# Mutating an antibody Fv against a PsbP C-terminal domain-containing protein

Target, a PsbP C-terminal domain-containing protein from unclassified Bacteroidota (residues unprefixed): MKIIFFTLLFSSIIISCSNNKNKFFKTGNNNFTIDVPSNLVQPQEIQDGSLLNLVEDTADILNGLSIVIYNDSIIEEGDSTSISDYSNYIAENILDETLNSNFIFEPKDTIINNYNCKVFKINGSYNNDFSNKTVCYYCCIYRGKFNYYNVTIMCSEDKVNNYLPLIEKIYNSFREK

Starting Fv (heavy chain H:, light chain L:, each numbered sequentially): VH: QVQLVQSGAEVKKPGSSVKVSCKASGGSTKYHPLSWVRQAPGQGLEWMGWILRIFRKINYAQKFQGRVIITADESSNTAYMELNSLKSEDTAVYYCAKNRGGTRSLNNGYYVSGIAIWGQGTMVTVSS VL: DIVLTQTPLSLPVSLGDQASISCRSSQSLVFSGGNTYLHWYLQKPGQSPKLLIYKVSNRASGVPDRFSGSGSGTDFTLKISRVEAEDLGVYFCSQDDYSGVTTFGAGTKLELK

Predicted complex (target, then binder):
Amino acid sequence: MKIIFFTLLFSSIIISCSNNKNKFFKTGNNNFTIDVPSNLVQPQEIQDGSLLNLVEDTADILNGLSIVIYNDSIIEEGDSTSISDYSNYIAENILDETLNSNFIFEPKDTIINNYNCKVFKINGSYNNDFSNKTVCYYCCIYRGKFNYYNVTIMCSEDKVNNYLPLIEKIYNSFREK
Amino acid sequence: QVQLVQSGAEVKKPGSSVKVSCKASGGSTKYHPLSWVRQAPGQGLEWMGWILRIFRKINYAQKFQGRVIITADESSNTAYMELNSLKSEDTAVYYCAKNRGGTRSLNNGYYVSGIAIWGQGTMVTVSS
Amino acid sequence: DIVLTQTPLSLPVSLGDQASISCRSSQSLVFSGGNTYLHWYLQKPGQSPKLLIYKVSNRASGVPDRFSGSGSGTDFTLKISRVEAEDLGVYFCSQDDYSGVTTFGAGTKLELK
């Protein structure tokens, strides 16, 4: 009886985690498109103010890959915001929300499909819980025509190496409309 | 880490204006809302507004709209709150205060998540 | 604006007592994403306020575990499991709405009997 129960639960988890990782679908809004793994779904509680919020495992968001996308206008009140300032703004908010947090690497310039980008990576504990896994925040900020787009990908640190090819493919797929 | 130091106490006559300064040191307030909150003697806390310098965005409490002006000087890392047409009811301690990082996106709302760091306060007394 | 009503306005205690402070809002504080931006501050005599609890139940850095927050919707509670002398002062709840407007409760004075 216990063996049958463990087998069914184990098979369900393996099938859910592995079957859909390499298939992608195009998503986005009126301003952008991005390709994401087909096994990602919208959680019941989305991140406030996000344009897109998808998770791999709705029962345990740390047990898979998560994506959150925001945008902000480059020009506010007649003045433009540099990509360096915008990236620092995003990074400082992540550092404030996490405990024992640190940059794995600080914001650096890169070019992805002719977009000027800032990329950075932060590790930190999930808020007020030091016994849980370390979360890796992998952030890419794209300079669009009128907006910055913040594409933040999250996973537990112990699985980040498994997700690196997926993360790179996701970032290479971003297109402003 | 970030410390907020405010200008000294002031005594003002009714009908005049006051401008309180708030200088940040040991870190930046550019990337978080910087709020102004007041407290009349023996009374509770009253939020007046905030400035989010990175985007030059200002949000005023409805009660103070038209009487309060919040500004910042980028070169000196100093914010200012000016309150005009002073009345005796404006006698209070005025605080500047750095909000927690909770603002997620200006396009989709201003999600402020509490206030973590407070200045020492500036007593403003309005009397004839 | 959202009104926060704190009870009691004065709470006399002996050191070592458990204390409980209520904050009730005029409308639900739950955002579309399920978050609730309700916070608690302590202001000791002659000092600036200090953040204790943010987003209902999260203790700020350096806040002892004898402080706990709970609640949902419109009803929120701050509890102190064993009151110490350093806990005396005025407690305020606050909320931030979706437009970035902050309002405070009137305060609860925690004082010795």

All structures and binding effects described here, however plausible, were computed rather than measured.

## Step 1: H:R56V, L:G33A, L:Y37R

H:R56 in CDR-H2 formed a salt bridge with target D79, while the L:G33 backbone and L:Y37 in CDR-L1 hydrogen-bonded to target D48. The mutations were predicted to be tolerated, and the baseline stayed. Valine lost the bridge and L:R37 found no steady partner, but L:A33 engaged E45 and Q47, and H:N108 and L:S32 reached D48, perhaps compensating.

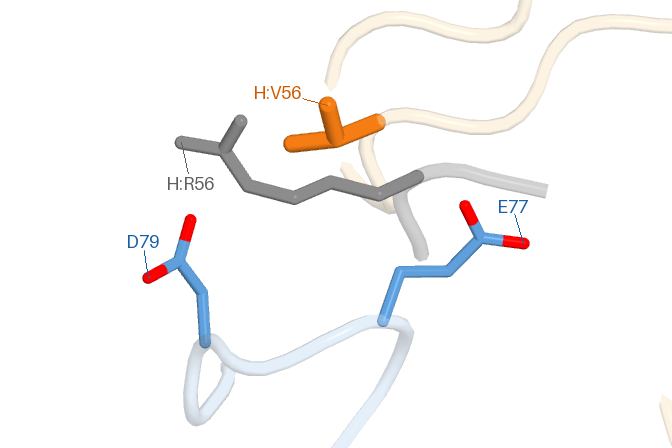
H:R56V near target E77 and D79, with the old side chain gray, the new one orange and target residues blue. The close-ups each come from a single predicted structure, whose polar contacts are dashed; the discussion ignores those that don't recur across predictions.

## Step 2: H:G101S, H:L106T, H:N107I

In CDR-H3, H:G101 grazed N93, D96 and E97, the H:L106 backbone bonded to D72, and H:N107 bonded to N71. Predicted affinity hardly moved, leaving the baseline in place. Serine gained hydrogen bonds to D96 while the other two positions let go of the target strand, plausibly an even trade.

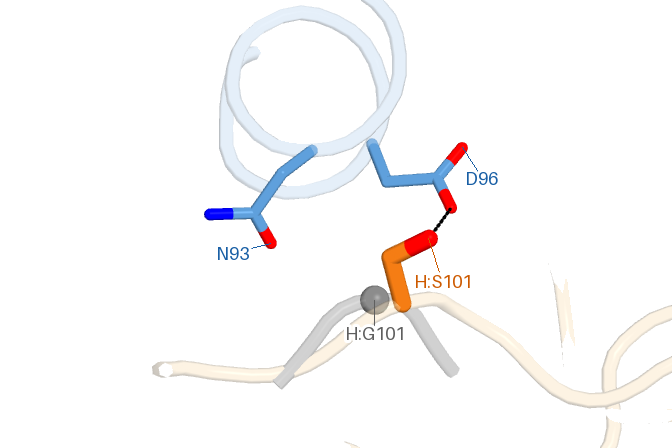
H:G101S beside target N93 and D96.

## Step 3: H:Y31E, H:T103R, L:Y37L

H:Y31 in CDR-H1 lay along a target helix, against D85, N88, Y89 and E92, and hydrogen-bonded to D85 and N88. H:T103 skimmed Y89 and N93; L:Y37 bonded to D48. The variant ranked lower and was dropped. Glutamate lost the hydrogen bonds and brought negative charge to an acidic surface, a likely cost. Neither H:R103 nor L:L37 made a firm contact.

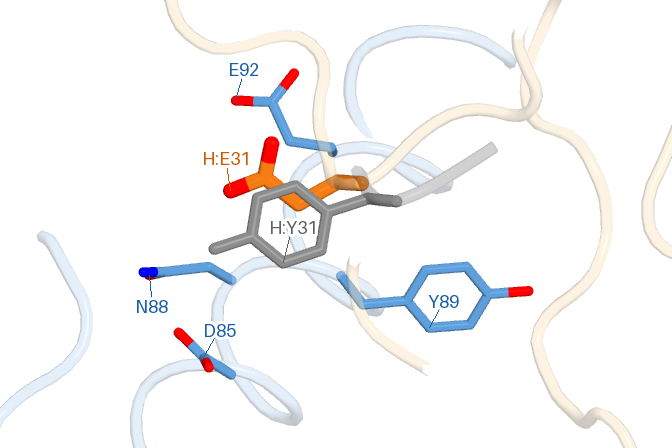
H:Y31E with target D85, N88, Y89 and E92.

## Step 4: H:Y31G, H:R104S, H:L106Q

Alongside the helix-binding H:Y31, this step replaced H:R104, which rested on Y70, and H:L106, whose backbone bonded to D72. Predicted affinity fell, so the baseline was retained. All the new residues only brushed the target. Removing large side chains probably cost packing at both the helix and Y70.

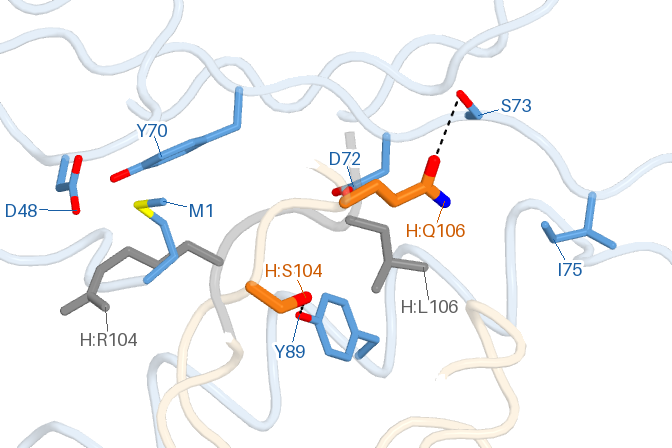
H:R104S and H:L106Q near target Y70, D72, S73 and Y89.

## Step 5: H:Y31F, H:R56Y, L:G33D

The original residues supplied hydrogen bonds to D85 and N88, the D79 salt bridge and a backbone bond to D48, respectively. The combination was predicted to be severely damaging and was discarded. Phenylalanine preserved the packing but lacked the bonding hydroxyl, and H:Y56 merely leaned on D79. L:D33 lost contact, possibly repelled by D48. Since step 1 had tolerated losing the bridge, the other losses seemed likelier causes.

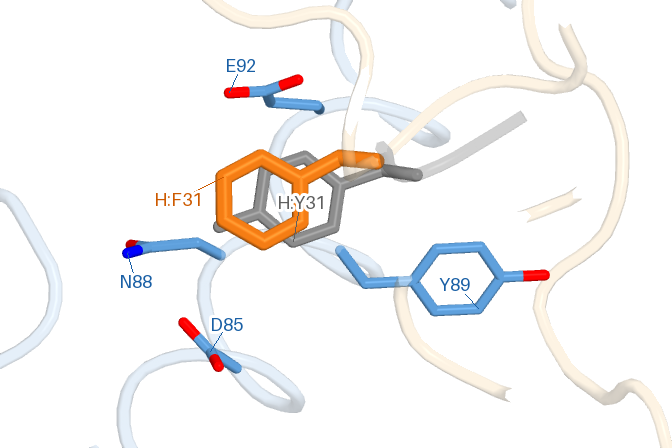
H:Y31F against target D85, N88, Y89 and E92.

## Step 6: H:I54S, H:N108Q, L:S32R

H:I54 in CDR-H2 sat against T81, D85 and Y89, whereas H:N108 and L:S32 only grazed G49 and D48, respectively. The design ranked about level and was not adopted. Serine gave up most of the packing, perhaps offset by H:Q108 bonding to the D48 backbone and L:R32 pairing with its carboxylate.

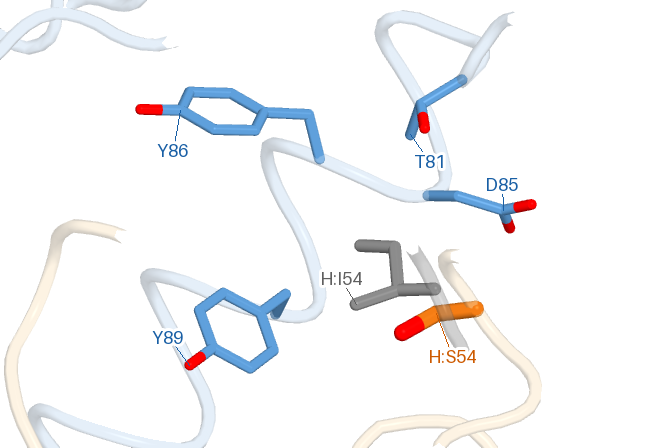
H:I54S near target T81, D85, Y86 and Y89.

## Step 7: H:R104Y, H:S105W, L:Y37S

H:R104 and H:S105 both touched Y70, and the serine also bonded to D72 and the N71 backbone. L:Y37 bonded to D48. Predicted affinity was essentially unchanged, as was the baseline. Tryptophan retained only the Y70 contact, H:Y104 barely reached it, and L:S37 disengaged. New packing by H:T103 on E97 and L:Y98 on D48 may have balanced this.

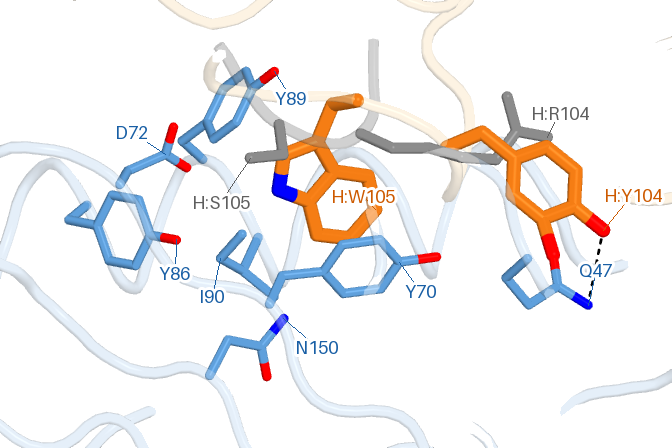
H:R104Y and H:S105W around target Y70, D72, Y89 and I90.

## Step 8: H:H32Y, H:I54Q, H:F55N

H:H32 in CDR-H1 touched E92 and bonded to D96. H:I54 and H:F55 both covered Y89, with the phenylalanine also reaching E76 and Y86. The variant was predicted to bind far more weakly and was rejected. The Fv adopted a different pose, with H:Y32 on Y89, H:Q54 bonded to D72 and H:N55 lacking a stable contact. Making this hydrophobic pair polar while losing the D96 bond probably unseated it.

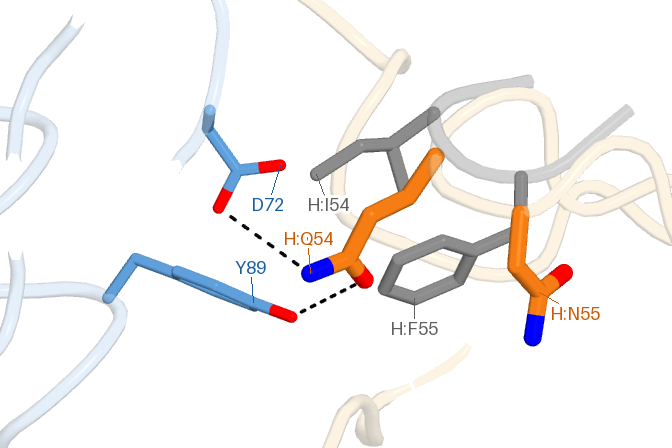
H:I54Q and H:F55N with target D72 and Y89, the old binder overlaid on the new pose.

## Step 9: H:G102S, H:T103A, H:R104F

Within CDR-H3, H:G102 and H:T103 lightly touched N93, and H:R104 lay on Y70. Predicted affinity rose, and this design became the baseline. In a shifted pose, H:F104 contacted both Y70 and I94 and made a backbone bond to N150. The H:A103 backbone bonded to N93, H:S102 stayed peripheral, and H:L52 gained Y89. A nonpolar ring plausibly suited the Y70/I94 patch better than arginine, although no mutation was tested alone.

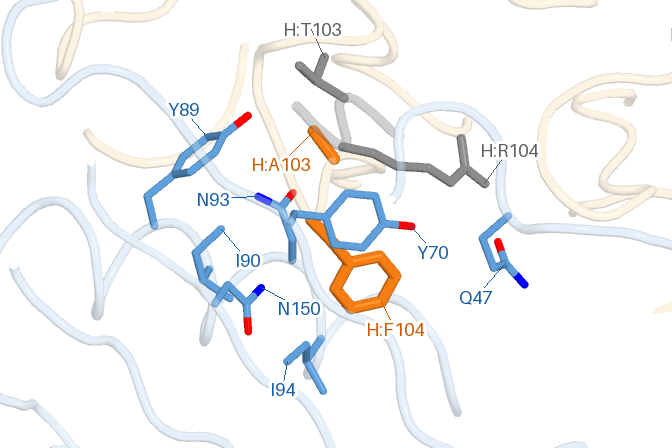
H:R104F and H:T103A among target Y70, N93, I94 and N150.

## Step 10: H:F55L, H:R100Y, H:F104M

In the new baseline, H:F55 touched E76, T81 and Y89, H:R100 in CDR-H3 bonded to the D96 backbone, and H:F104 covered Y70 and I94. This variant ranked much lower and was set aside. The pose moved: leucine contacted Y86 and Y89, H:Y100 scarcely met D96, and methionine retained only Y70. Losing aromatic packing together with a positive charge near acidic residues may explain the drop.

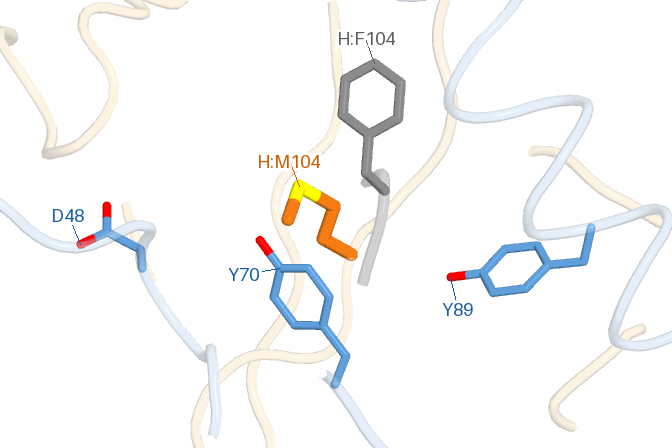
H:F104M with target D48, Y70 and Y89, the old binder overlaid on the new pose.

## Step 11: H:H32N, H:F55Y, H:R56S

H:H32 held E92 and D96, H:F55 lay against E76, T81 and Y89, and H:R56 paired with D79. Predicted affinity fell sharply; the baseline stood. With the pose displaced, asparagine lost the histidine's contacts, tyrosine kept only E76, and serine reduced the salt bridge to a hydrogen bond. A loosened hold on the helix was the likely problem.

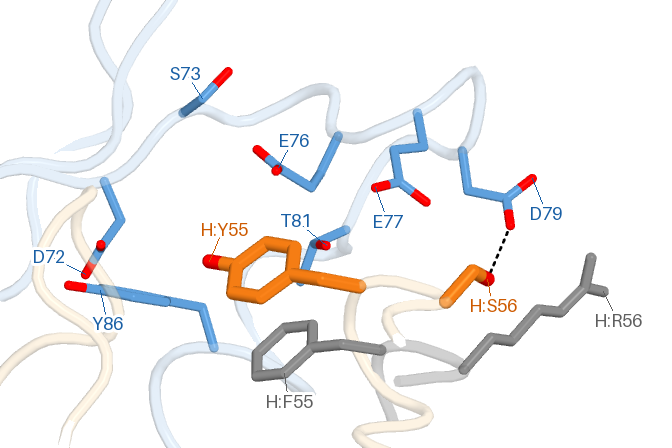
H:F55Y and H:R56S near target E76, E77, D79 and T81.

## Step 12: H:F55Y, H:G101Q, L:N35Q

Besides H:F55 on E76, T81 and Y89, this step changed H:G101, backbone-bonded to D96, and L:N35 in CDR-L1, which grazed Q47. The mutations were predicted to be highly damaging and were not kept. No reliable pose emerged, so contacts could not explain the result. H:F55Y, shared with step 11, was a suspect.

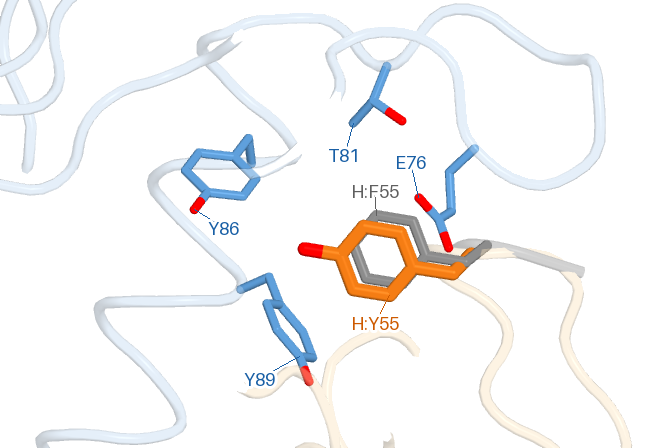
H:F55Y with target E76, T81, Y86 and Y89, the variant overlaid on the earlier design's pose.

## Step 13: H:S105I, H:L106T, H:N107I

These CDR-H3 residues formed hydrogen bonds along N71 and D72, with H:S105 also touching Y70 and H:L106 reaching E76 and Y89. The variant was predicted to bind more tightly and became the baseline. H:I105 settled against Y89, I90 and N93, and H:T106 against Y70 and D72. H:I107 kept the backbone bond to D72 and added packing on E76 and Y86. Hydrophobic burial apparently outweighed the lost polar bonds. H:L106T and H:N107I had brought no net gain in step 2, so any benefit from them probably depended on neighbouring residues.

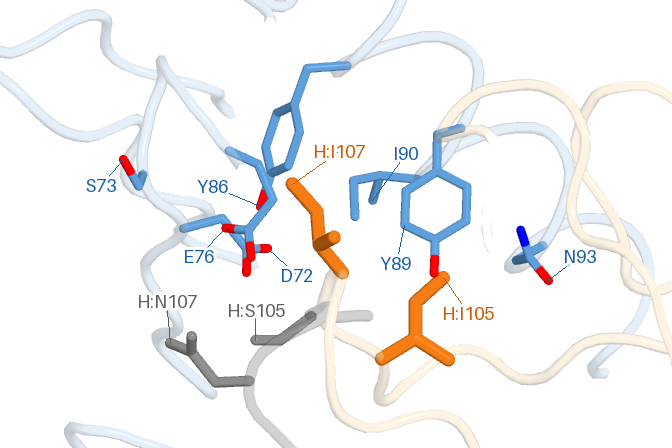
H:S105I and H:N107I with target D72, E76, Y86, Y89, I90 and N93.

## Step 14: H:I54M, H:Y111S, L:F31Y

H:I54 rested on D85 and Y89, H:Y111 in CDR-H3 both packed against and bonded to D48, and L:F31 in CDR-L1 touched E45. Predicted affinity was lower, and the baseline remained. Methionine preserved the packing and added T81, but serine abandoned D48 and L:Y31 barely met E45. Weaker contact with that target loop seemed the likelier cause.

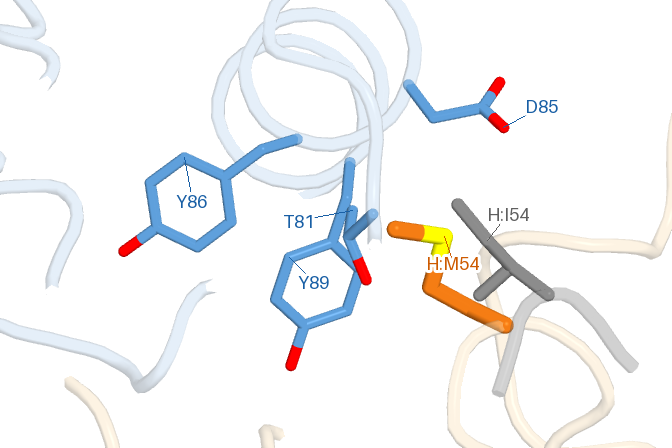
H:I54M against target T81, D85, Y86 and Y89.

## Step 15: H:Y31L, H:I105F, H:Y110S

All the old residues converged on Y89 and N93. H:Y31 also bonded to N88, H:I105 reached I90, and H:Y110 in CDR-H3 hydrogen-bonded to N93. The design ranked far lower and was discarded. The pose shifted, leaving leucine only packing on N88 and Y89, phenylalanine grazing D48, and serine disengaged. The cluster around the helix had apparently come apart.

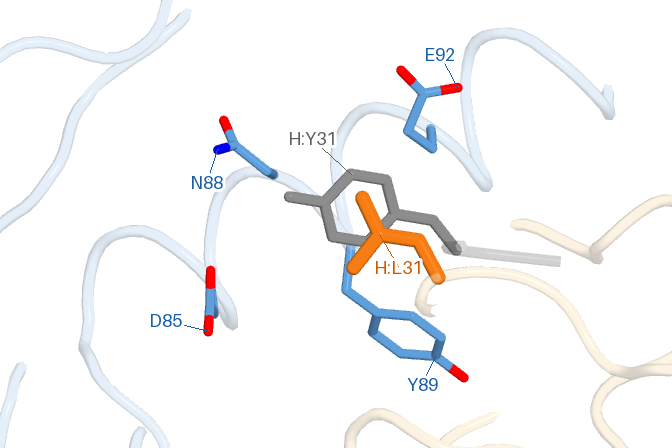
H:Y31L beside target D85, N88, Y89 and E92.

## Final design

The best design came from step 13 and carried H:G102S, H:T103A, H:R104F, H:S105I, H:L106T and H:N107I, all in CDR-H3. Its predicted affinity was far higher than the starting Fv's, and its interface was modelled with confidence.

Final sequence: VH: QVQLVQSGAEVKKPGSSVKVSCKASGGSTKYHPLSWVRQAPGQGLEWMGWILRIFRKINYAQKFQGRVIITADESSNTAYMELNSLKSEDTAVYYCAKNRGSAFITINGYYVSGIAIWGQGTMVTVSS VL: DIVLTQTPLSLPVSLGDQASISCRSSQSLVFSGGNTYLHWYLQKPGQSPKLLIYKVSNRASGVPDRFSGSGSGTDFTLKISRVEAEDLGVYFCSQDDYSGVTTFGAGTKLELK

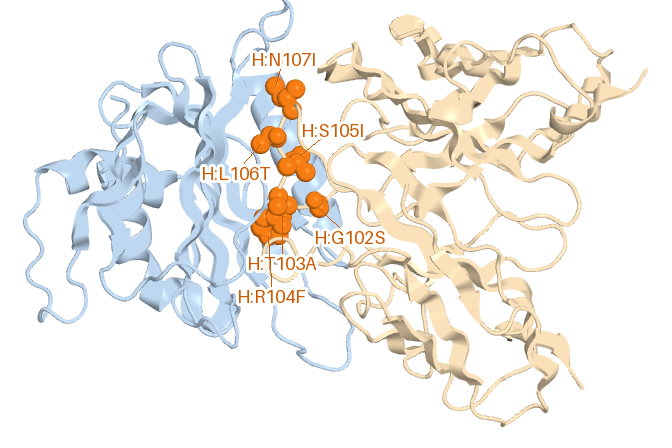
The final complex, with the target pale blue, the binder pale orange and side chains that differ from the start as orange spheres.

## What the predictions favor

The predictions favored covering the target's D85–E97 helix, especially Y89, with nonpolar and aromatic side chains. In CDR-H3, this meant a small H:A103 against I94, E97 and Y137, branched H:I105, H:T106 and H:I107 between the helix and the Y70–D72 strand, and H:Y110 at Y89 and N93. H:F104 completed the loop, ending up against Q47 and M154.

Elsewhere, they favored keeping tyrosine at H:31 for packing and hydrogen bonding, histidine at H:32 for E92 and D96, and phenylalanine at H:55 for Y89. Every variant altering one of these ranked lower, though always alongside other mutations.

The acidic rim suited hydrogen-bond donors and positive charges: H:Y111 at D48, H:R100 at D96, H:K30 at D85, L:K55 at E97 and L:R59 at D129. H:R56, H:I54 and L:Y37 appeared more replaceable when other contacts compensated. The predictions argued against adding carboxylates near D85 or D48, making both H:54 and H:55 polar, or shrinking the interface tyrosines of the heavy chain.